# Substitutions in a minibinder against superoxide dismutase

The starting design was a 76-residue helical minibinder, modelled with its second helix lying against a superoxide dismutase from Gammaproteobacteria. Every structure and binding outcome described here was predicted by computation, not measured.

Target sequence: MHFILPLLPYSYDAMEPFIDRKTMELHHTKHHQTYINKTNETLVELPSFTNLTIEELIKKINSLPEDKKTLLRNNAGGHINHTLFWSFLKKQTILHGNLKKAIEKKFNNIEIFKMEFEKHAINRFGSGWIWLIKNSNNELLITSTGNQDNPLMEKEIIGFNNSGYPIIGLDVWEHAYYLKYQNRRLDYVKAFWNILNWDEAELRFNHSITI

Starting design: QPHLTPEEAARLIVLLNARIAVLQGQILAAGEALMAKMARPGLGKRQRSQIYEDFFDRLEELEEQREDATQRRDGL

A model of the two together, with the target as the first chain:
């Protein structure tokens, strides 16, 4: 299979002033494209894996030859993470529906949920991703993953407590925010609440209860 | 994981923390270099775009090195 850069459903300036246009443009056209190119290059050597979707591929990393595991973990992980990330961004949405009820049950209210998510983002030393996931015990959890690891990857790779179906994800690699925010990661995370696509999160939450 | 004595692990943690601190300083320096380059008069659109791309490339390289050192330290 030949993965391609997904088109964004919005312009590169659609998230201003919360994520600047230049960051969106380079993050999509350069960083995401590079993950795709390296994934496709590695797959040329792996014909038995070329017909998988990106989700299927990252669930099979332990089945890869040893010399390809790190390459695809990073590059296929980077591809799925950024594909999901673009879908999580949309201005002027609100928490609603079944996800709202589930967040209220788990965290008491949205403000406590946001505070816990922010704590995870600040306590994540280094680069990675902060997630809201639905785990195998049917629980909502906030977790983080390093580098380009994704919660859909095998528990043996990412750890039992990080495994689940991603509902929300936020890129906290410095390249996602450094041009506008420099070292002020918390300001970036607080800005995220203005551009989180709660409609997508609700759809993903409802899907998570059918699987 | 290597079988290190507690003393050997503690020494390696100190070295990895020092490397992490250097890498963090280099990330800050890359940001300062970006700002200095962008302050130059007479930059065209293509030149500004190249400066941003060079910055993002350098930043990604430093981020990967810092994460590697952090994972090595946290595995001790």
């Amino acid at each position: 299979m030949h993965f391609i850069l997904p088109l964004l459903p919005y312009s590169y300036d659609a998230m201003e002033p919360f994520i600047d246009r230049k960051t969106m443009e380079l993050h999509h056209t350069k960083h995401h494209q590079t993950y795709i190119n390296k994934t496709n290059e590695t797959l040329v050597e792996l014909p038995s894996f070329t017909n998988l979707t990106i989700e299927e591929l990252i669930k099979k990393i332990n089945s890869l030859p040893e010399d390809k595991k790190t390459l695809l973990r990073n590059n296929a992980g980077g591809h799925i993470n950024h594909t999901l990330f673009w879908s999580f961004l949309k201005k002027q949405t609100i928490l609603h529906g079944n996800l709202k009820k589930a967040i209220e049950k788990k965290f008491n209210n949205i403000e406590i949920f946001k505070m816990e998510f922010e704590k995870h983002a600040i306590n994540r030393f280094g680069s990675g991703w902060i997630w809201l996931i639905k785990n195998s015990n049917n629980e909502l959890l906030i977790t983080s993953t390093g580098n380009q690891d994704n919660p859909l990857m095998e528990k043996e790779i990412i750890g039992f407590n990080n495994s689940g179906y991603p509902i929300i994800g936020l890129d906290v690699w410095e390249h996602a925010y450094y041009l506008k925010y420099q070292n002020r990661r918390l300001d970036y995370v607080k800005a995220f609440w203005n551009i989180l696509n709660w409609d997508e999160a609700e759809l993903r939450f409802n899907h998570s209860i059918t699987i | 994981q290597p079988h290190l004595t507690p003393e050997e692990a503690a020494r390696l943690i100190v070295l990895l923390n020092a490397r992490i601190a250097v890498l963090q300083g280099q990330i800050l320096a890359a940001g300062e270099a970006l700002m200095a380059k962008m302050a130059r008069p007479g930059l065209g659109k293509r030149q500004r775009s190249q400066i941003y791309e060079d910055f993002f490339d350098r930043l990604e390289e430093l981020e990967e090195q810092r994460e590697d050192a952090t994972q090595r330290r946290d595995g001790l």

Along that helix, binder Tyr52, Phe55, Phe56 and Leu59 met a helical target surface that included Leu26, His175, Tyr178 and Leu179. Further on, binder Glu63 and Arg66 made polar contacts around target Glu174, while binder Glu67 formed a salt bridge with target Arg124.

Each mutant was built on and compared with the template, the best design so far, initially the starting design. Substitutions always refer to the binder.

## p.Ile20Leu

The p.Ile20Leu mutant was predicted to bind the target about as well as the template. Ile20, in the binder's first helix, rested against target Phe125, whereas the differently branched leucine found no steady partner. That hydrophobic contact seemed dispensable, and the template stayed unchanged.

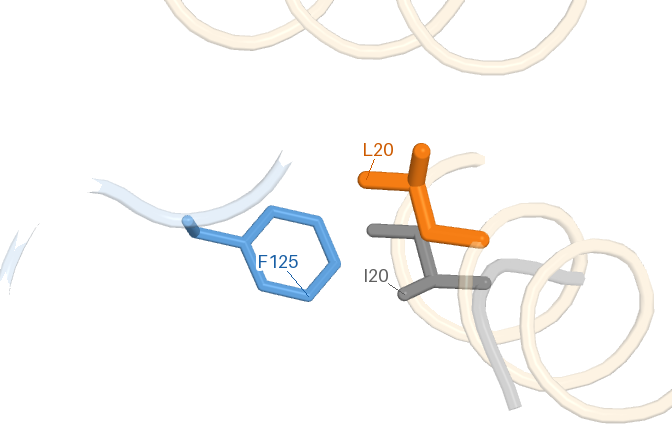
Binder p.Ile20Leu beside target Phe125, with the old side chain gray, the new one orange and the target blue. The close-ups each come from a single predicted structure, whose polar contacts are dashed; the description keeps to bonds found in a majority of the models.

## p.Gly31Tyr + p.Leu59Lys

This pair greatly weakened predicted binding. Binder Gly31 had grazed target Tyr178, and binder Leu59 had lain against target Glu174 and His175; the mutant could not be placed reliably. Crowding by tyrosine or the cost of burying a charged lysine could have been responsible.

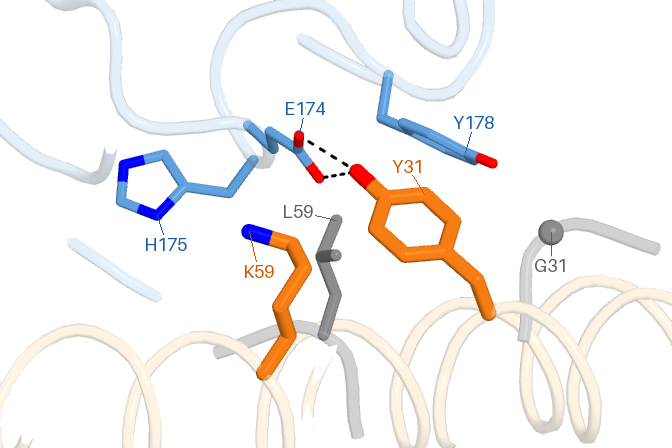
Binder p.Gly31Tyr + p.Leu59Lys with target Glu174, His175 and Tyr178.

## p.Arg66His

With p.Arg66His present, the binder's modelled hold loosened. Arginine had made a hydrogen bond to target Ser127 and a salt bridge to target Glu174. Histidine, shorter and mostly neutral, probably could not replace them, although the mutant's placement was too uncertain to tell.

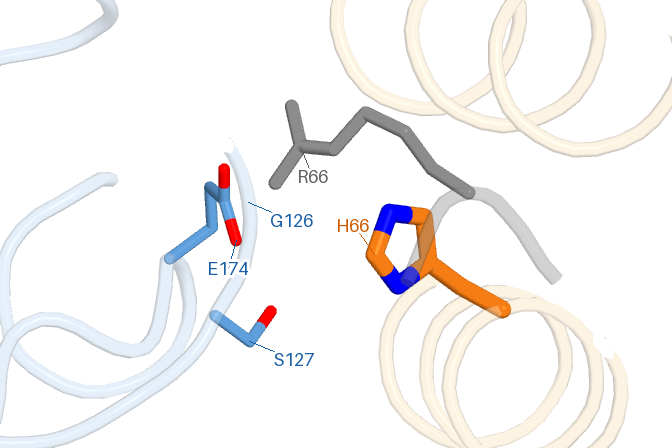
Binder p.Arg66His with target Gly126, Ser127 and Glu174.

## p.Tyr52Phe

The p.Tyr52Phe mutant was computed to be about as good a binder as the template, and was not kept. Both rings lay against target Lys22 and Leu179, suggesting that the hydroxyl added little. Binder Phe56 also gained contact with target Thr23, without evident benefit.

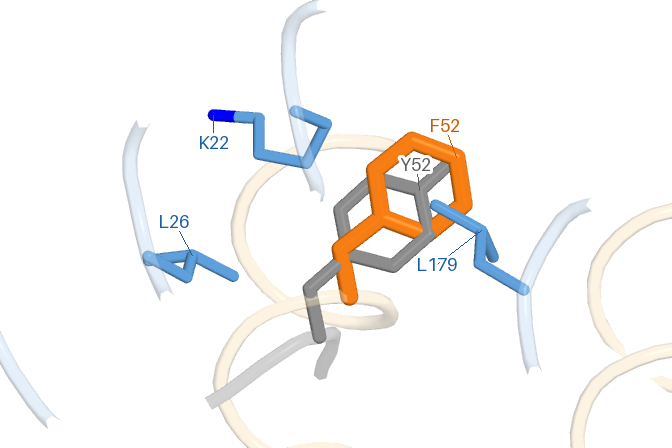
Binder p.Tyr52Phe with target Lys22, Leu26 and Leu179.

## p.Glu53Leu + p.Thr70Tyr

Together these substitutions weakened predicted binding. Binder Glu53 had touched target Leu26, and binder Thr70 had touched target Phe125. Larger hydrophobic surfaces might seem suited to such partners, but no dependable complex emerged, leaving the loss unexplained.

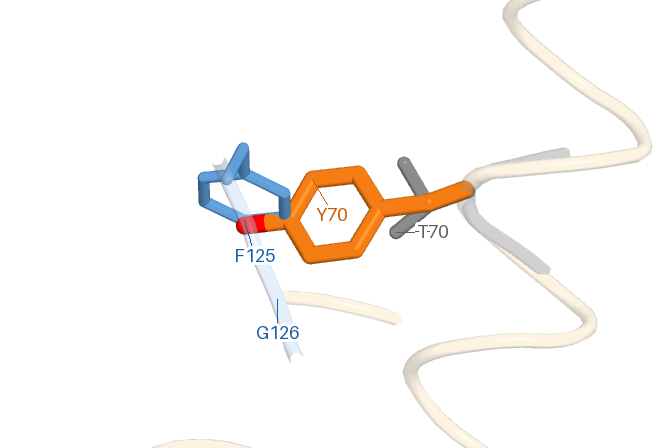
Binder p.Thr70Tyr, overlaid on the template's pose, with target Phe125 and Gly126.

## p.Phe56Ser + p.Glu63Arg

With this pair, the predicted hold loosened sharply, and the binder's position became uncertain. Binder Phe56 had nestled against target Leu26, His31 and His175. Binder Glu63 had hydrogen-bonded to the backbone of target Glu174 and His175, and to the latter's side chain. Serine offers little hydrophobic surface and arginine cannot accept hydrogen bonds as glutamate does, so either could have hurt.

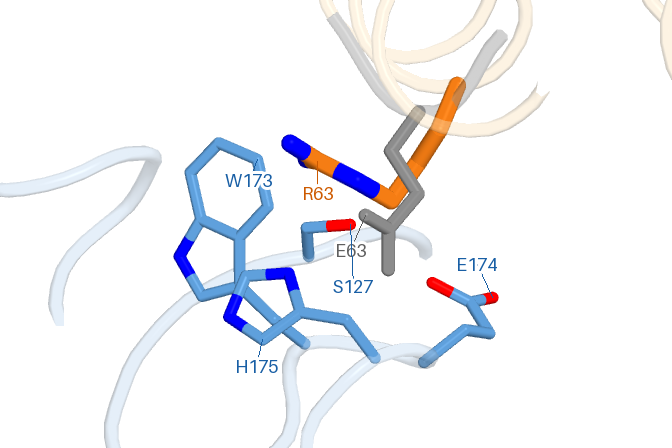
Binder p.Glu63Arg, overlaid on the template's pose, with target Ser127, Trp173, Glu174 and His175.

## p.Arg66Tyr + p.Thr70Tyr

This mutant was predicted to be a far worse binder than the template, and had no reliable placement. Tyrosine could not reproduce binder Arg66's salt bridge to target Glu174, and a ring replacing binder Thr70 may have crowded target Phe125. Their separate effects remained unknown.

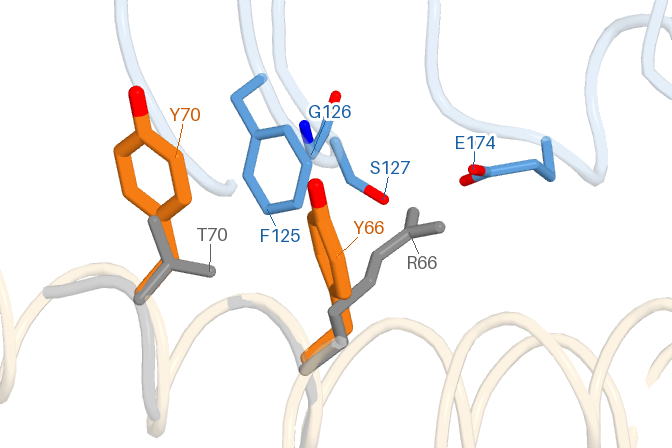
Binder p.Arg66Tyr + p.Thr70Tyr, overlaid on the template's pose, with target Phe125, Ser127 and Glu174.

## p.Tyr52Trp + p.Glu63His

These substitutions severely weakened computed binding, leaving no trustworthy arrangement to inspect. Tryptophan enlarged the ring that had met target Lys22 and Leu179, while histidine removed the carboxylate that had bonded to the target backbone. This mutant alone could not separate the two.

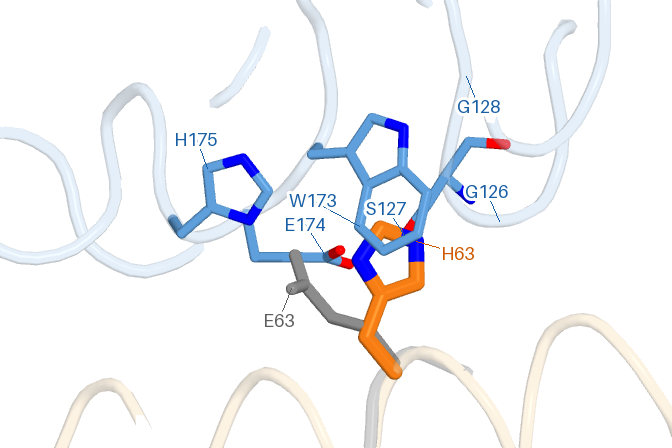
Binder p.Glu63His, overlaid on the template's pose, with target Ser127, Trp173, Glu174 and His175.

## p.Glu63His

With p.Glu63His alone, the predicted hold again loosened sharply, with no convincing placement. This substitution was therefore sufficient for a loss like the previous one. Although binder Glu63 sat near the like charge of target Glu174, its hydrogen bonds and its fit against target Trp173 apparently outweighed the repulsion.

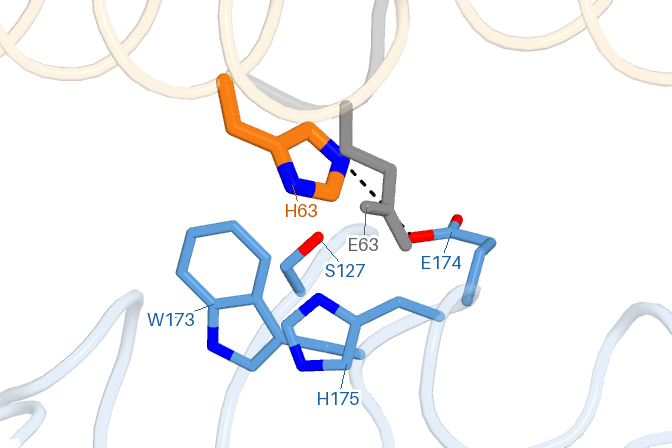
Binder p.Glu63His with target Ser127, Trp173, Glu174 and His175.

## p.Phe56Thr + p.Glu60Thr

This mutant was predicted to bind better than the template, and replaced it. Binder Thr56 retained target Leu26 but gave up the ring's histidine contacts, while binder Thr60 only brushed target Lys30 and His31, the latter previously the glutamate's partner. Target Glu174 gained packing from binder Ile27 and lost it from binder Glu63. Smaller side chains may have let the helices settle differently, but neither substitution could be credited alone.

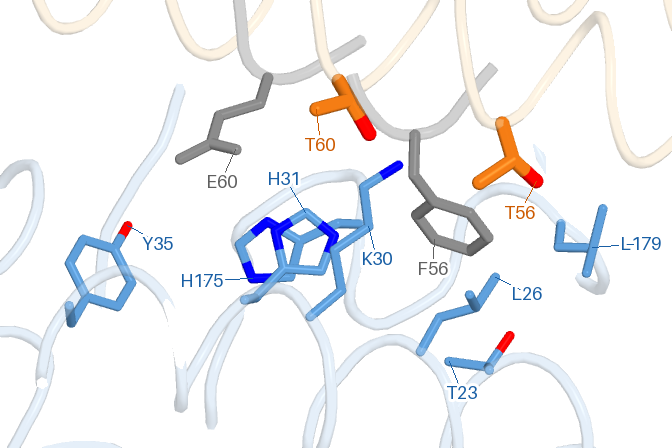
Binder p.Phe56Thr + p.Glu60Thr with target Leu26, Lys30, His31 and His175.

## p.Tyr52Arg + p.Glu63Asp

The pair greatly weakened predicted binding relative to the new template, and no reliable complex emerged. Aspartate kept the charge of binder Glu63 but, being shorter, may not have reached the target backbone. Equally, arginine introduced a charge where binder Tyr52 had met the hydrophobic target Leu179.

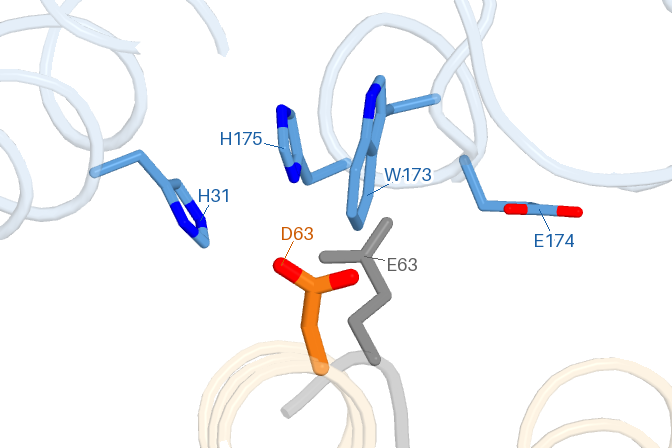
Binder p.Glu63Asp with target His31, Trp173, Glu174 and His175.

## p.Glu67Ala

With p.Glu67Ala present, the modelled hold tightened greatly, and this mutant became the template. In the preceding template, binder Glu67 had leaned on target Trp173 without its original salt bridge. Alanine kept that contact and added a backbone hydrogen bond to target Asn147.

Elsewhere, binder Ile20, Glu63 and Arg66 gained packing against target Phe125, Glu174 and Gly126, respectively, while binder Gln71 lost touch with target Asn74. Removing a long, unpaired charged side chain plausibly let the helix sit closer to the target's loops.

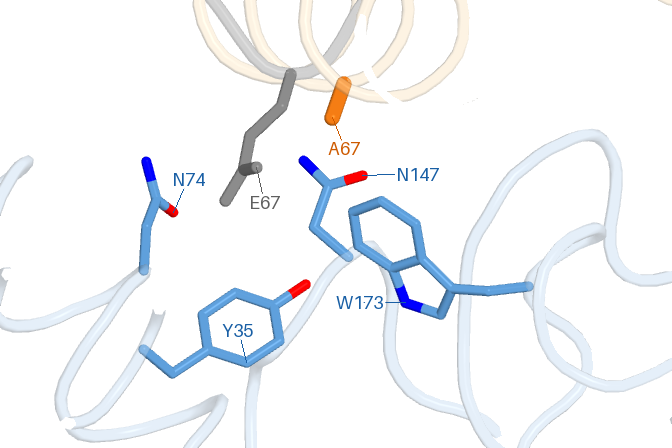
Binder p.Glu67Ala with target Tyr35, Asn74, Asn147 and Trp173.

## p.Thr56Phe

This reversion was predicted to bind about as well as the template, so threonine stayed. The ring kept target Leu26 and regained target His31 and His175; among other additions, binder Thr60 hydrogen-bonded to target His31. More contacts thus brought no clear advantage. This hinted that p.Glu60Thr had driven the earlier paired gain, though the background now differed.

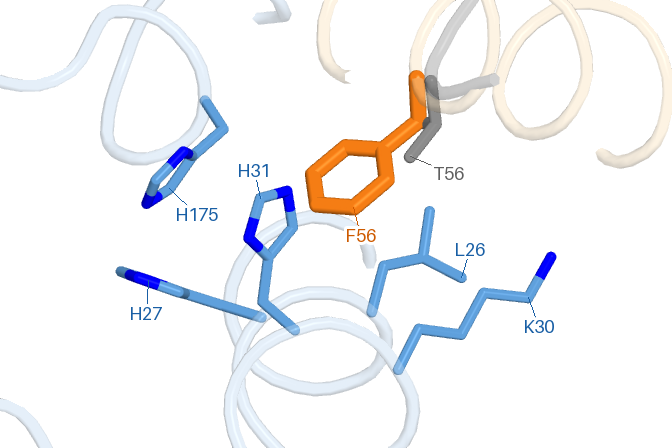
Binder p.Thr56Phe with target Leu26, His31 and His175.

## p.Met35Thr

The p.Met35Thr substitution had little effect on predicted binding and was not kept. Met35, in the binder's first helix, had rested on target Gln182, which the shorter threonine scarcely reached. That contact appeared to contribute little.

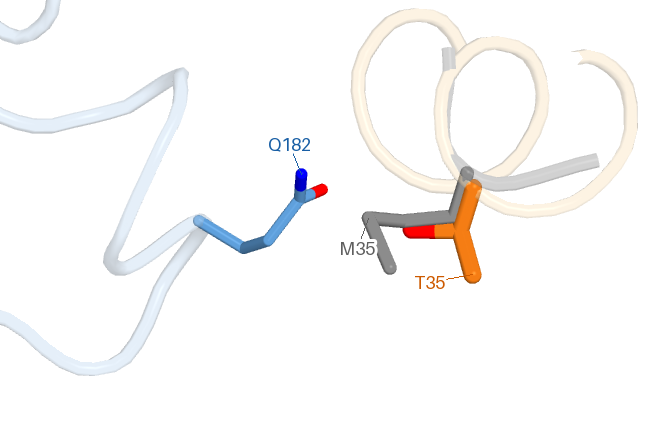
Binder p.Met35Thr with target Gln182.

## p.Ala29Gln

With p.Ala29Gln, the computed hold stayed about the same, and the template was retained. Neither side chain at this first-helix position steadily touched the target, which probably explained the tolerance.

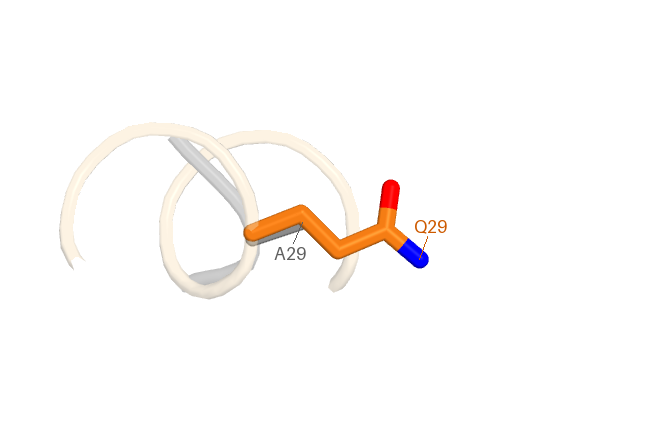
Binder p.Ala29Gln, with no target residue near enough to draw.

## p.Phe55Tyr + p.Asp57Glu

This mutant was predicted to be a worse binder than the template. Binder Tyr55 kept phenylalanine's contact with target Leu179 but lost target Tyr178, and binder Glu57 lacked aspartate's salt bridge to target Lys30. Binder Leu28 picked up target Tyr178, but binder Met35, Thr56 and Thr60 lost contacts. Two conservative substitutions together seemed enough to shift the fit.

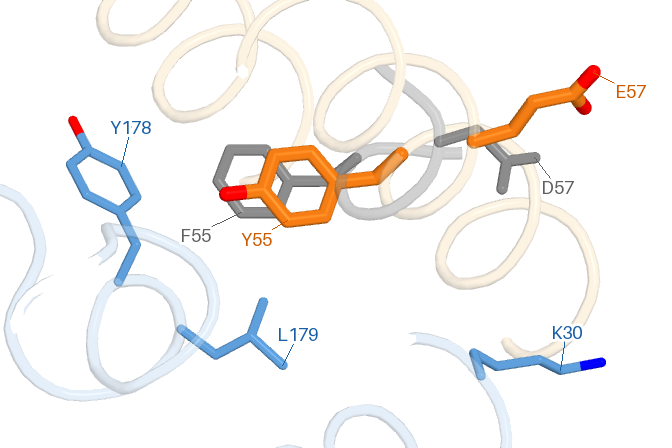
Binder p.Phe55Tyr + p.Asp57Glu with target Lys30, Tyr178 and Leu179.

## p.Tyr52Lys + p.Leu59Lys

These lysines greatly weakened predicted binding and left the binder's placement unresolved. Binder Lys52 replaced a ring beside target Lys22 and Leu179, possibly causing repulsion. Binder Lys59 might have paired with target Glu174, yet both mutants carrying it fared badly, consistent with a need for leucine's nonpolar packing. Neither lysine was tested alone.

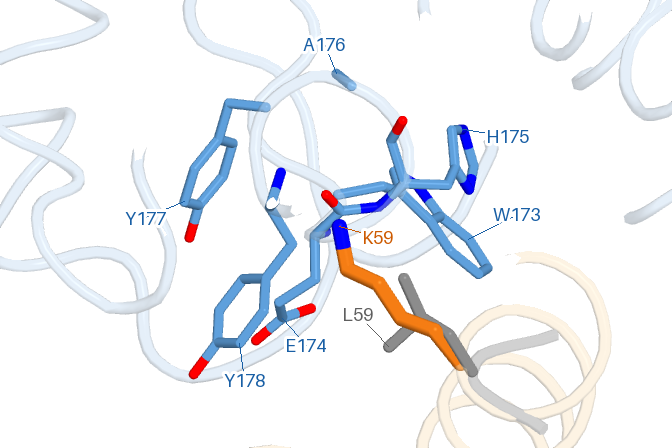
Binder p.Leu59Lys, overlaid on the template's pose, with target Glu174, His175 and Tyr178.

## p.Met35Gln

With p.Met35Gln, the predicted hold was essentially unchanged, and methionine stayed. Glutamine preserved the contact with target Gln182 and added a hydrogen bond to it, which perhaps merely replaced bonds to water. As with threonine, the position seemed tolerant.

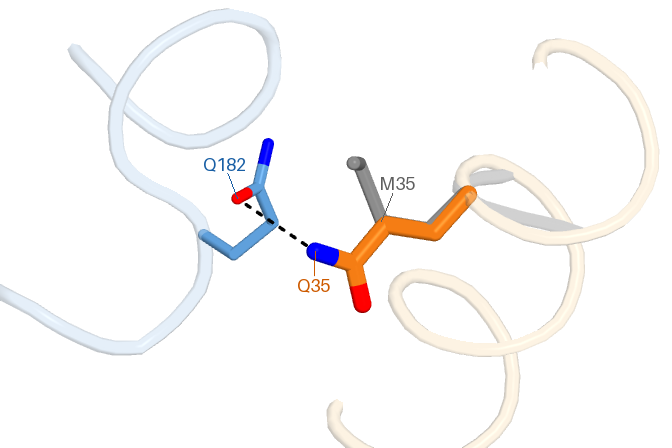
Binder p.Met35Gln with target Gln182.

## The final design and what the target favors

The best design overall carried p.Phe56Thr + p.Glu60Thr + p.Glu67Ala. It was predicted to bind far better than the start, with a confidently modelled interface.

Final design: QPHLTPEEAARLIVLLNARIAVLQGQILAAGEALMAKMARPGLGKRQRSQIYEDFTDRLTELEEQRADATQRRDGL

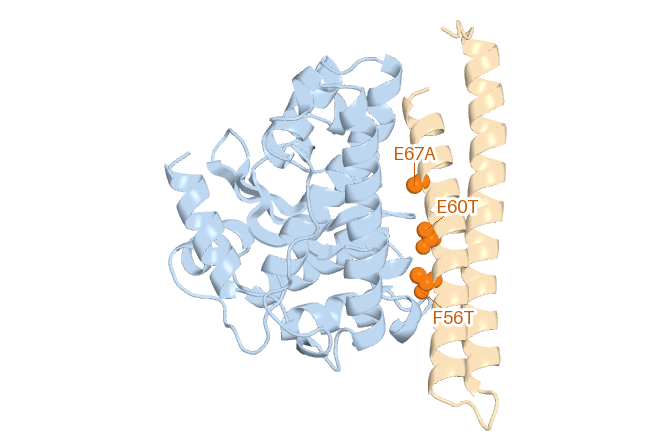
The final complex, with the target pale blue, the binder pale orange and side chains that differ from the start as orange spheres.

The predictions favored an interface carried mainly by the binder's second helix. Single substitutions gave the clearest guidance: glutamate at binder position 63 to bond with the backbone of target Glu174 and His175, arginine at 66 to reach target Ser127 and Glu174, and a small alanine at 67 beside target Asn147 and Trp173.

Paired substitutions supported, less certainly, phenylalanine at binder position 55 against target Tyr178 and Leu179, aspartate at 57 opposite target Lys30, nonpolar leucine at 59 and compact threonine at 60. Binder position 52 accepted tyrosine or phenylalanine, 56 accepted threonine or phenylalanine, and 20, 29 and 35 tolerated the substitutions tried.

The predictions argued against replacing binder Glu63 or Arg66, or restoring glutamate at 67. More tentatively, they disfavored positive charge at binder positions 52 and 59 and bulky rings at 31 and 70.